The surface covered by the starting binder is a long, helical face of the target, with aromatic and aliphatic side chains in the middle and polar or charged ones around them. The target is the Required for excision 1-B domain-containing protein from Euteleostomi, shown as what may be a single domain. The binder is a 77-residue, two-helix minibinder.

Target sequence: MTGEAVRELLQRLRALQSERVETYRLFEEGHRAYLSSAPRYDFPRYRQLVHEVTVAFSGISREVLDIAGRLRDELGRPDLAQHLARLQEREQEKLQLTAQLQLARQQAQEQPEVDTHQQEVQELKHK

Starting binder sequence: PSEEELQKKQRKALKDLVKAWVRLYIAENRLEAAERELASGGGSEEEVERLERRVERLRADLKEAKANFDEADAAAQ

In silico complex, binder last:
């Protein structure tokens, strides 16, 4: 009984993580398309993408927190809830690094003669 | 203003918007997680007090992140 409930929540988590991967793909594809449209950048389309990605990431995060709360409060599994808390921290760091990489790539494209921007892009790709 | 100058302003505005959005997203997540932990009601009186102080700090962080995002969003219009 309890093992079935935990298994169902973990299956839901797996689906949410798949949605997160797809959301990252769309975010990166949209930014790549934005950079490739130079010199006439399509700011409205990319701004709309940022909004959609924000809604998706926020919804996914809220559902993961709900799963963690149920594991902790309803199913007596604070150990699993702690693992989900660490997962959320890693996902926040990944998003921050993704945004930093996008900004570094934009700077490198705008100022190609400044080696520091290109070095920063290479460093961020290895994180 | 020239087309080049307008494009430079738009590129900077978008850069600032993405940065502010990520910071706002992280601030919202940290606050919601801390609030859910506090609402669980577990822990000693000392642990609850630490969580309450953390929630207060995170609320201040969120307020700042919202203001910065609103400013960046307006500049990107």
């Amino acid at each position: 009984m309890t093992g079935e409930a935990v298994r169902e929540l973990l299956q839901r988590l797996r689906a949410l993580q798949s949605e997160r991967v797809e959301t990252y793909r769309l975010f990166e594809e949209g930014h790549r398309a934005y950079l490739s449209s130079a010199p006439r950048y399509d700011f409205p389309r990319y701004r709309q993408l940022v909004h959609e990605v924000t809604v998706a990431f926020s919804g996914i995060s809220r559902e993961v927190l709900d799963i963690a709360g149920r594991l902790r409060d309803e199913l007596g599994r604070p150990d699993l809830a702690q693992h989900l808390a660490r997962l959320q921290e890693r996902e926040q760091e990944k998003l921050q690094l993704t945004a930093q990489l996008q900004l570094a790539r934009q700077q490198a494209q705008e100022q190609p003669e400044v080696d520091t921007h290109q070095q920063e892009v290479q460093e961020l790709k290895h994180k | 203003p020239s087309e080049e100058e307008l494009q430079k302003k738009q590129r900077k505005a978008l850069k600032d918007l993405v940065k502010a959005w990520v910071r706002l997203y992280i601030a919202e997540n940290r606050l919601e997680a801390a609030e859910r932990e506090l609402a669980s009601g577990g822990g000693s009186e000392e642990e609850v007090e630490r969580l309450e102080r953390r929630v207060e700090r995170l609320r201040a962080d969120l307020k700042e992140a919202k203001a910065n995002f609103d400013e960046a969003d307006a500049a990107a219009q």

Nothing here is measured: all structures and effects on binding come from a structure prediction model.

Initially, the binder's first helix lays W21, V22 and Y25 against a target patch that includes F57 and L95. Each step edits the binder and is compared with the reference, meaning the best design so far.

## Step 1: R36E

R36E reverses the charge of a first-helix arginine that rests against target L65. The variant looks like a worse binder than the reference in the prediction. It cannot be placed reliably on the target. Glutamate may be too short to cover the leucine as arginine's long stem does.

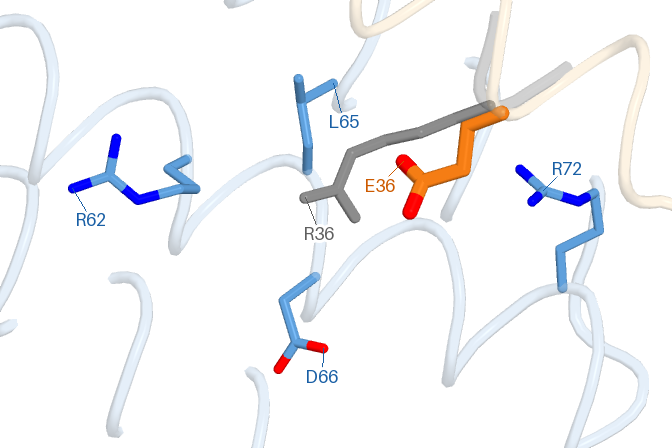
R36E near target R62, L65, D66 and R72, with the old side chain gray, the new one orange and target residues blue. Throughout, dashed lines are the polar contacts of just the one model drawn; a bond that most other predictions lack is treated as absent in the text.

## Step 2: D73F

Consider D73F, which replaces a second-helix aspartate that forms a salt bridge with target R47. Relative to the reference, predicted affinity is lowered. The binder's position becomes uncertain, plausibly because phenylalanine cannot supply the charge that tethers this helix.

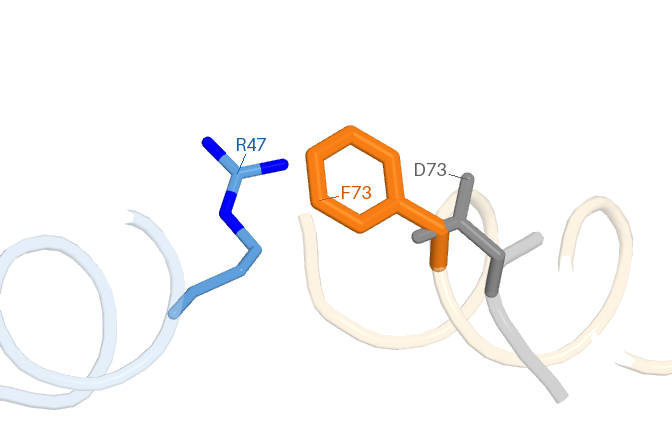
D73F beside target R47.

## Step 3: Q7L and V22N

Binder Q7 hydrogen-bonds to the backbone of target P39, and binder V22 touches target L95 and Q96. Following Q7L and V22N, computed affinity decreases. No dependable arrangement emerges. Leucine cannot make that hydrogen bond and asparagine brings an amide to a partly greasy contact, so either edit could be responsible.

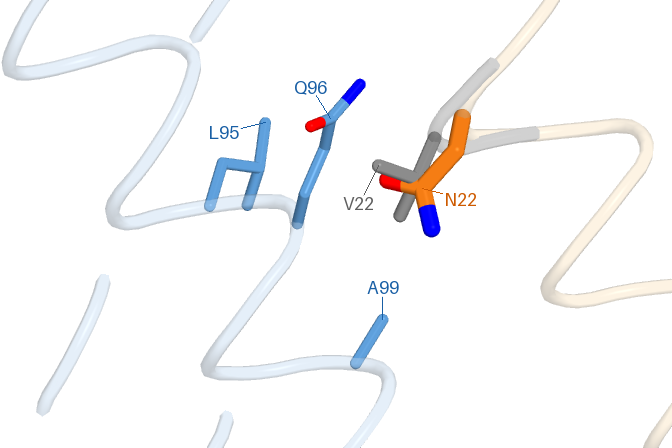
V22N near target L95, Q96 and A99.

## Step 4: Y25W

Y25W enlarges a mid-helix ring that lies against target F57 and L95. For this variant, we would expect weaker binding than the reference's. The model cannot settle on a complex, which suggests that tryptophan fits the tyrosine's space poorly.

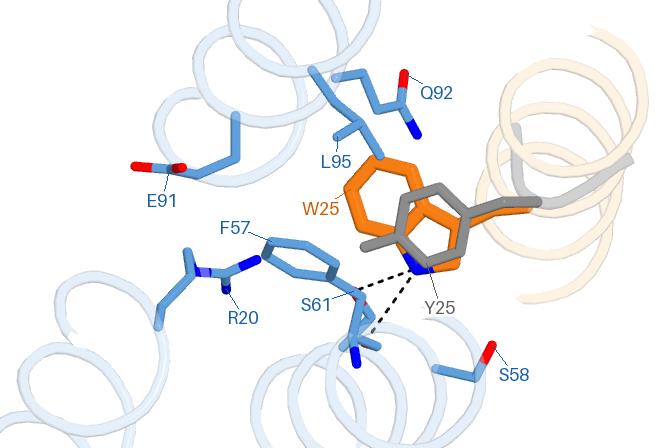
Y25W among target F57, S61, Q92 and L95.

## Step 5: V22R

V22R puts a long, charged side chain where valine meets target L95 and Q96. The modelled variant looks like a poorer binder than the reference. Its placement is unresolved; burying a charge against the leucine is probably costly.

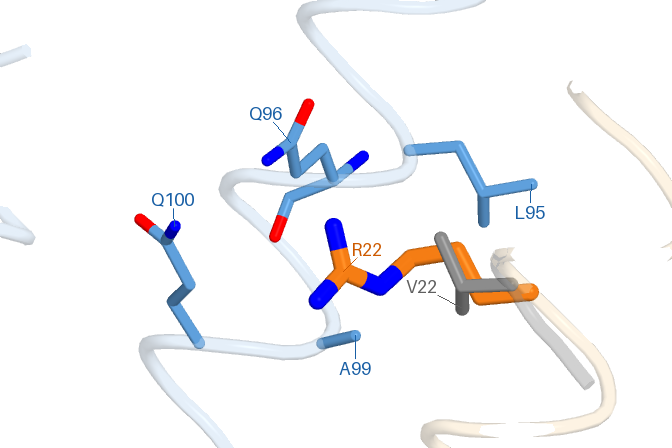
V22R, overlaid on the earlier design's pose, near target L95, Q96, A99 and Q100.

## Step 6: S40Q

Consider S40Q, at the end of the first helix, where serine hydrogen-bonds to target R72 and D73. Predicted affinity falls relative to the reference. The variant has no well-defined position. Glutamine also forms hydrogen bonds, but its reach may be too long for these partners.

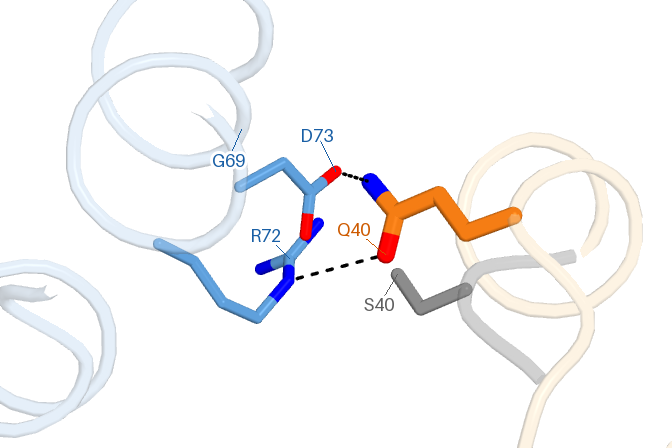
S40Q near target G69, R72 and D73.

## Step 7: V22I

V22I adds a methyl group to the valine touching target L95 and Q96. Computed affinity increases, and the variant becomes the reference.

The binder now occupies a different face, with I22 against target L26, L49, E52 and V53. Binder L14, I26 and N29 lose their contacts with target F43, Q96 and S61, respectively. A branched aliphatic side chain plausibly suits the new, mostly hydrophobic patch, but the contacts do not explain why so small an edit relocates the binder.

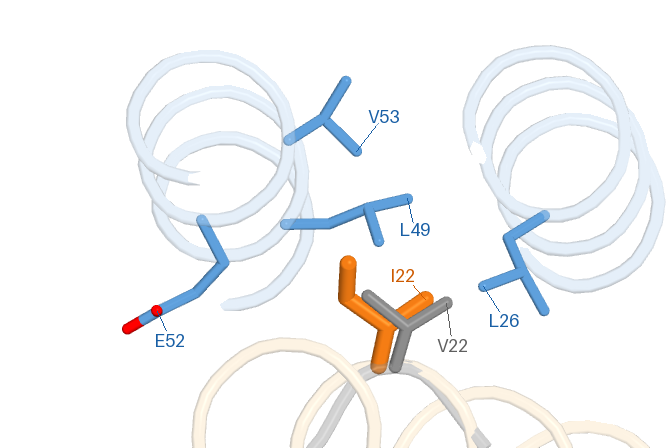
V22I, with the old binder overlaid on the new pose, beside target L26, L49, E52 and V53.

## Step 8: I22F and Y25W

I22F replaces the isoleucine on the patch around target L26 and L49, while Y25W replaces a tyrosine now touching target G30, R45 and L49. We would expect binding far weaker than the reference's. The model finds no trustworthy placement. Larger rings on successive helical turns may crowd the interface, though their effects cannot be separated.

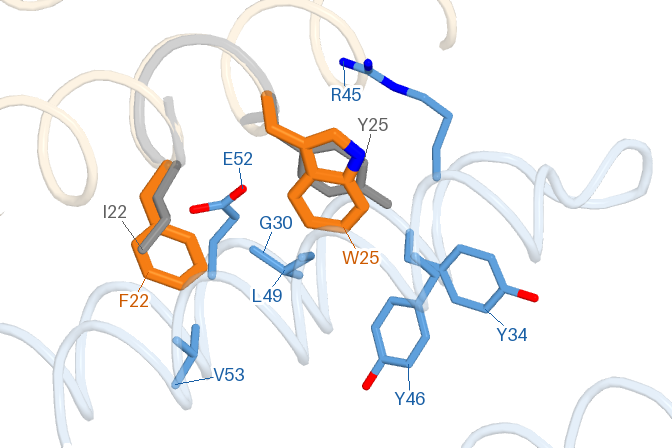
I22F and Y25W, overlaid on the earlier design's pose, near target Y34, R45, L49 and V53.

## Step 9: I22M and I26V

I22M alters the same patch contact, and I26V shortens a side chain lying over target E29 and G30. The variant looks like a much worse binder than the reference in the prediction. Its position is again undetermined. Flexible methionine may fit less snugly, or valine may leave a gap over the glycine.

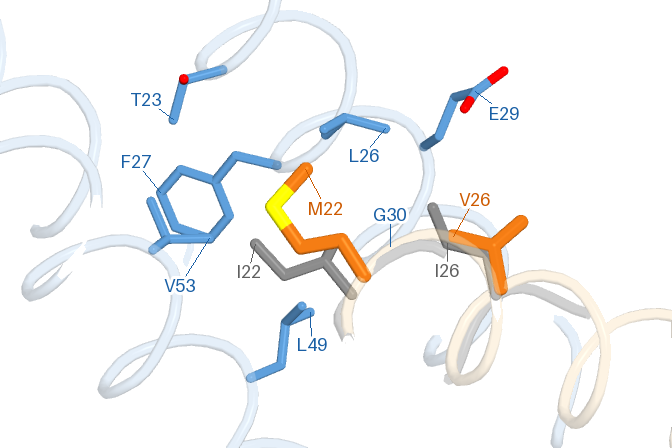
I22M and I26V, overlaid on the earlier design's pose, near target L26, E29, G30 and V53.

## Step 10: W21R

Consider W21R, at a tryptophan now resting on target Q48, L49 and E52. Relative to the reference, predicted affinity is greatly raised, and the edit is carried forward.

Arginine keeps contact with target L49 and E52 and forms a salt bridge with the latter. The binder shifts, and its R11 pairs with target E63 while also approaching the like-charged target R12. The bulky indole probably suits this polar edge poorly, and a slimmer side chain with a polar tip may let the helix settle.

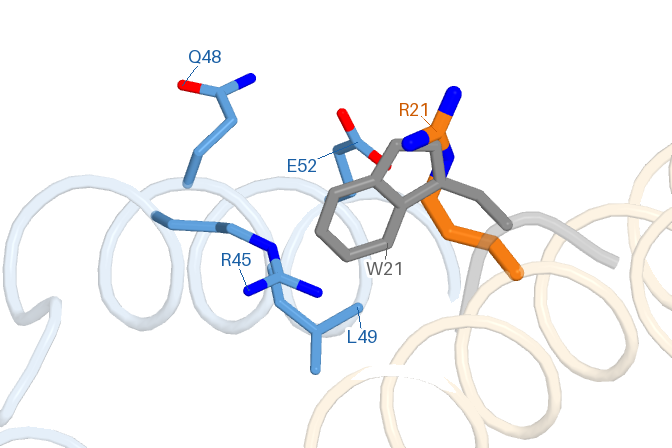
W21R beside target R45, Q48, L49 and E52.

## Step 11: K15S and R53K

K15S replaces a lysine that touches target E19 and I60 and pairs with target E63; R53K alters a second-helix residue with no lasting target contact. Computed affinity increases, and this variant, with both edits, becomes the reference.

Binder S15 hydrogen-bonds to target E19, while binder K53 stays off the interface. Unfavorable approaches of binder R11 to target R12 and binder D16 to target E19 disappear, as does a salt bridge from binder K19 to target E19. New like-charge approaches arise at binder E4 and K8. A smaller residue at 15 may ease the fit, but neither edit is tested alone.

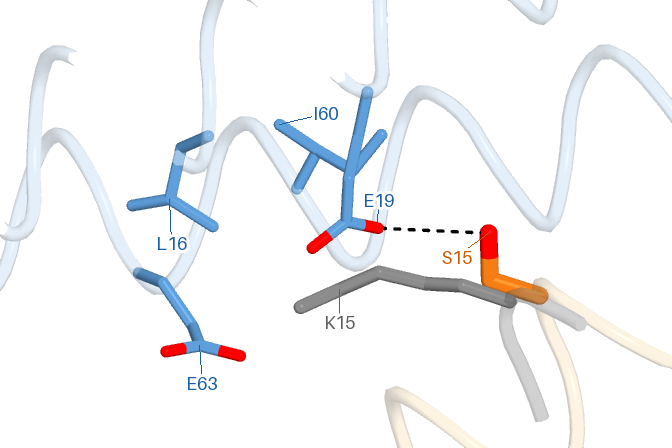
K15S near target L16, E19, I60 and E63.

## Step 12: K19F and N29I

K19F replaces a lysine that lies along target L26 and pairs with target E22, and N29I replaces an asparagine touching target A33. We would expect weaker binding than the reference's.

The binder shifts, with F19 against target E19, T23 and L26, and I29 against target A33 and R45. The added hydrophobic contact may not repay the lost salt bridge.

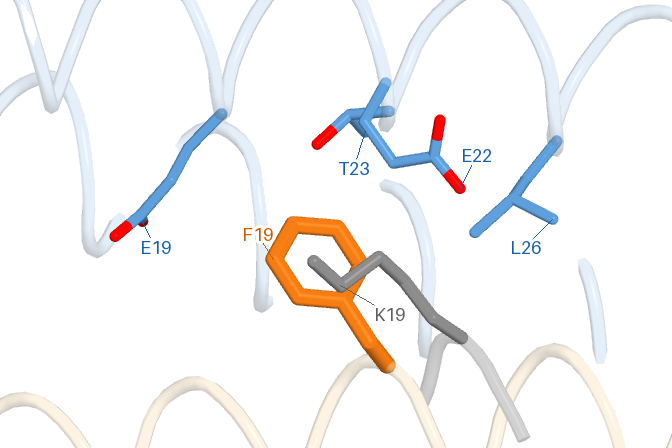
K19F near target E19, E22, T23 and L26.

## Step 13: R21Y

R21Y replaces the arginine that covers target L49 and pairs with target E52. The modelled variant looks like neither a better nor a worse binder than the reference, which is retained.

Tyrosine touches both residues without a salt bridge. The gain in step 10 therefore probably owes more to removing tryptophan than to adding a charge.

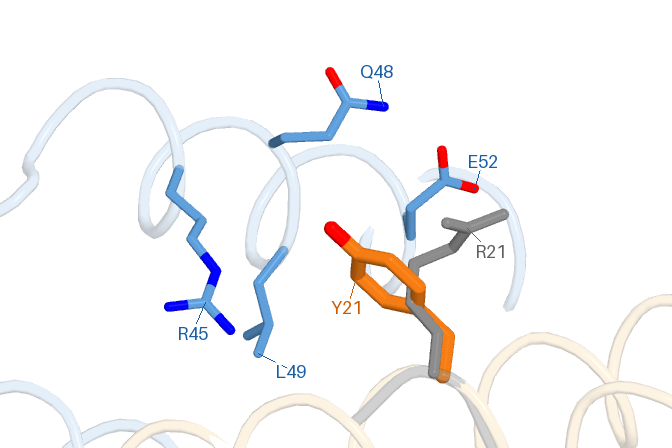
R21Y beside target R45, Q48, L49 and E52.

## Step 14: K19F

Consider K19F alone, replacing the lysine that contacts target E22 and L26. Relative to the reference, predicted affinity is sharply lowered.

Phenylalanine touches target E19, T23, L26 and A56, but the salt bridge is gone, as is one between binder R11 and target E19. An uncharged ring seems ill suited to this acidic stretch. The milder loss in step 12 hints that N29I partly compensates, albeit in a shifted pose.

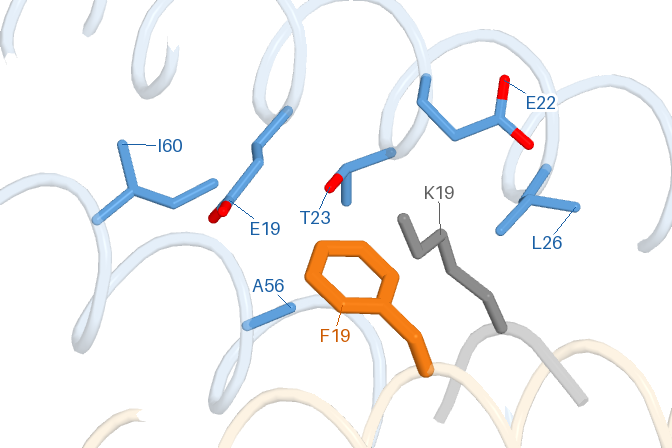
K19F among target E19, E22, T23, L26 and A56.

## Step 15: A72V

A72V enlarges a second-helix alanine that makes no persistent target contact. Computed affinity is maintained, and the reference stands. Valine also stays clear of the target, which probably explains the indifference.

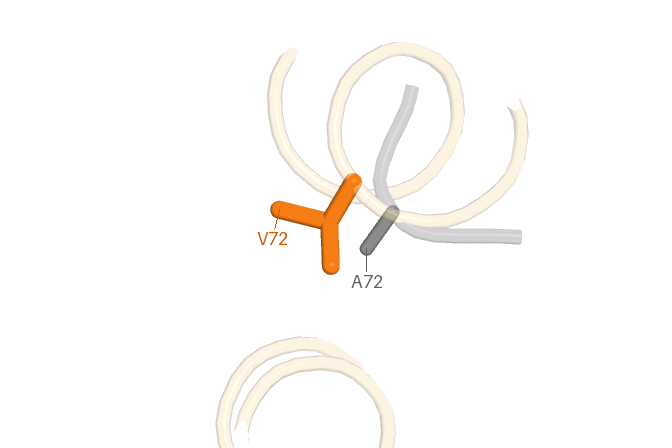
A72V, with no target residue close enough to be drawn.

## Step 16: I22V

I22V restores the original valine where isoleucine touches target L26, L49 and V53. We would expect binding on par with the reference's, so isoleucine stays.

Valine loses target V53 but keeps both leucines, and the binder remains on this face. With the edits made since step 7, the extra methyl group appears dispensable.

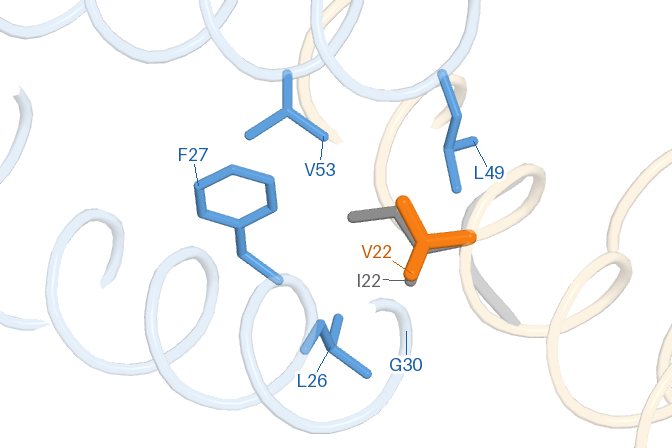
I22V near target L26, F27, L49 and V53.

## Step 17: K19F and A27G

K19F removes the lysine paired with target E22 and lying on target L26, while A27G changes a first-helix alanine with no regular target contact. The variant looks like a far worse binder than the reference in the prediction.

Binder F19 meets target E19, T23 and L26, and binder G27 makes no lasting contact. Glycine may loosen the helix, but K19F alone already produces a large loss.

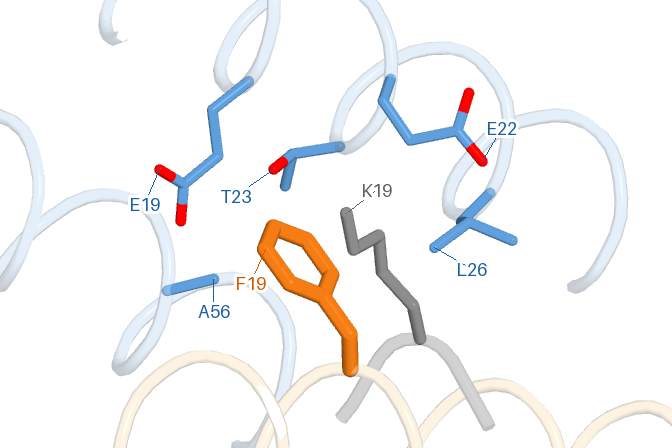
K19F near target E19, E22, T23, L26 and A56.

## Step 18: E28D

Consider E28D, which shortens a glutamate paired with target R45. Predicted affinity is neither raised nor lowered, and the reference is unchanged.

Aspartate keeps the salt bridge, probably because the flexible arginine can reach either acid. The hydrogen bond from binder S15 to target E19 disappears without evident cost.

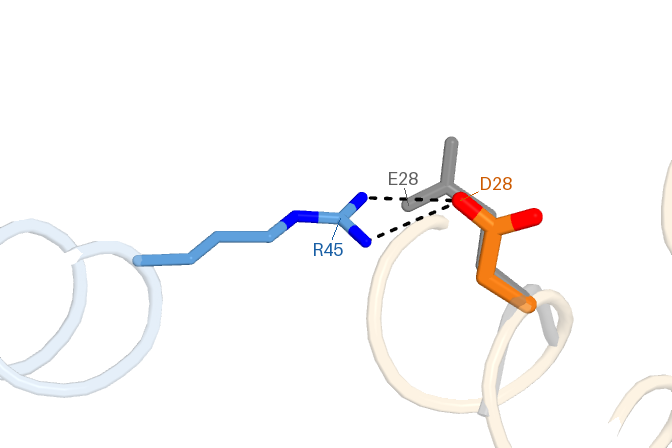
E28D beside target R45.

## Step 19: S15A and E28D

S15A removes the hydroxyl bonded to target E19, and E28D shortens the acid paired with target R45. Computed affinity is maintained, and neither edit is kept.

Alanine only grazes target E19 and A56, while aspartate retains its salt bridge. Small size thus seems more relevant at binder position 15 than hydrogen bonding.

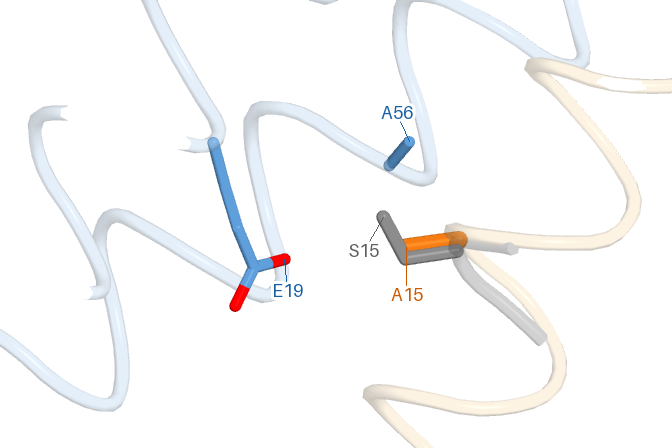
S15A near target E19 and A56.

## What the predictions favor

The best design is that of step 11, carrying K15S, W21R, V22I and R53K. It is predicted to bind far better than the start, with a confidently modelled interface.

Final binder sequence: PSEEELQKKQRKALSDLVKARIRLYIAENRLEAAERELASGGGSEEEVERLEKRVERLRADLKEAKANFDEADAAAQ

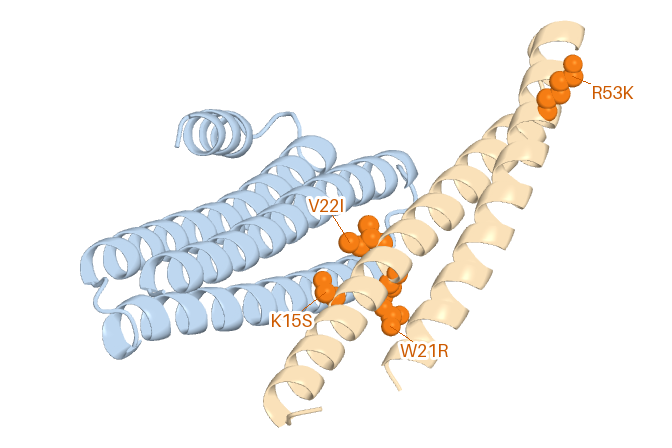
The whole final complex, with the target pale blue, the binder pale orange and side chains that differ from the start as orange spheres.

The predictions favor a helix laid across the hydrophobic patch at target L26, L49, V53 and A56. Binder V18 and I22 cover it, and position 22 accepts isoleucine or, in the final context, valine. Binder Y25 lies against target Y34, R45, Y46 and L49, and binder I26 covers target G30 and A33.

Around this core, the target is best met by complementary charges. Lysine at binder position 19, facing target E22, has the clearest support. An acid of either length at 28 pairs with target R45. Binder R11, R23 and R30 also meet target glutamates, though their importance is untested. Position 21 takes arginine or tyrosine, and position 15 takes serine or alanine.

On this face, the predictions argue against tryptophan at 21 and phenylalanine at 19. They also disfavor I22F with Y25W and I22M with I26V, although those edits are tested here only in pairs.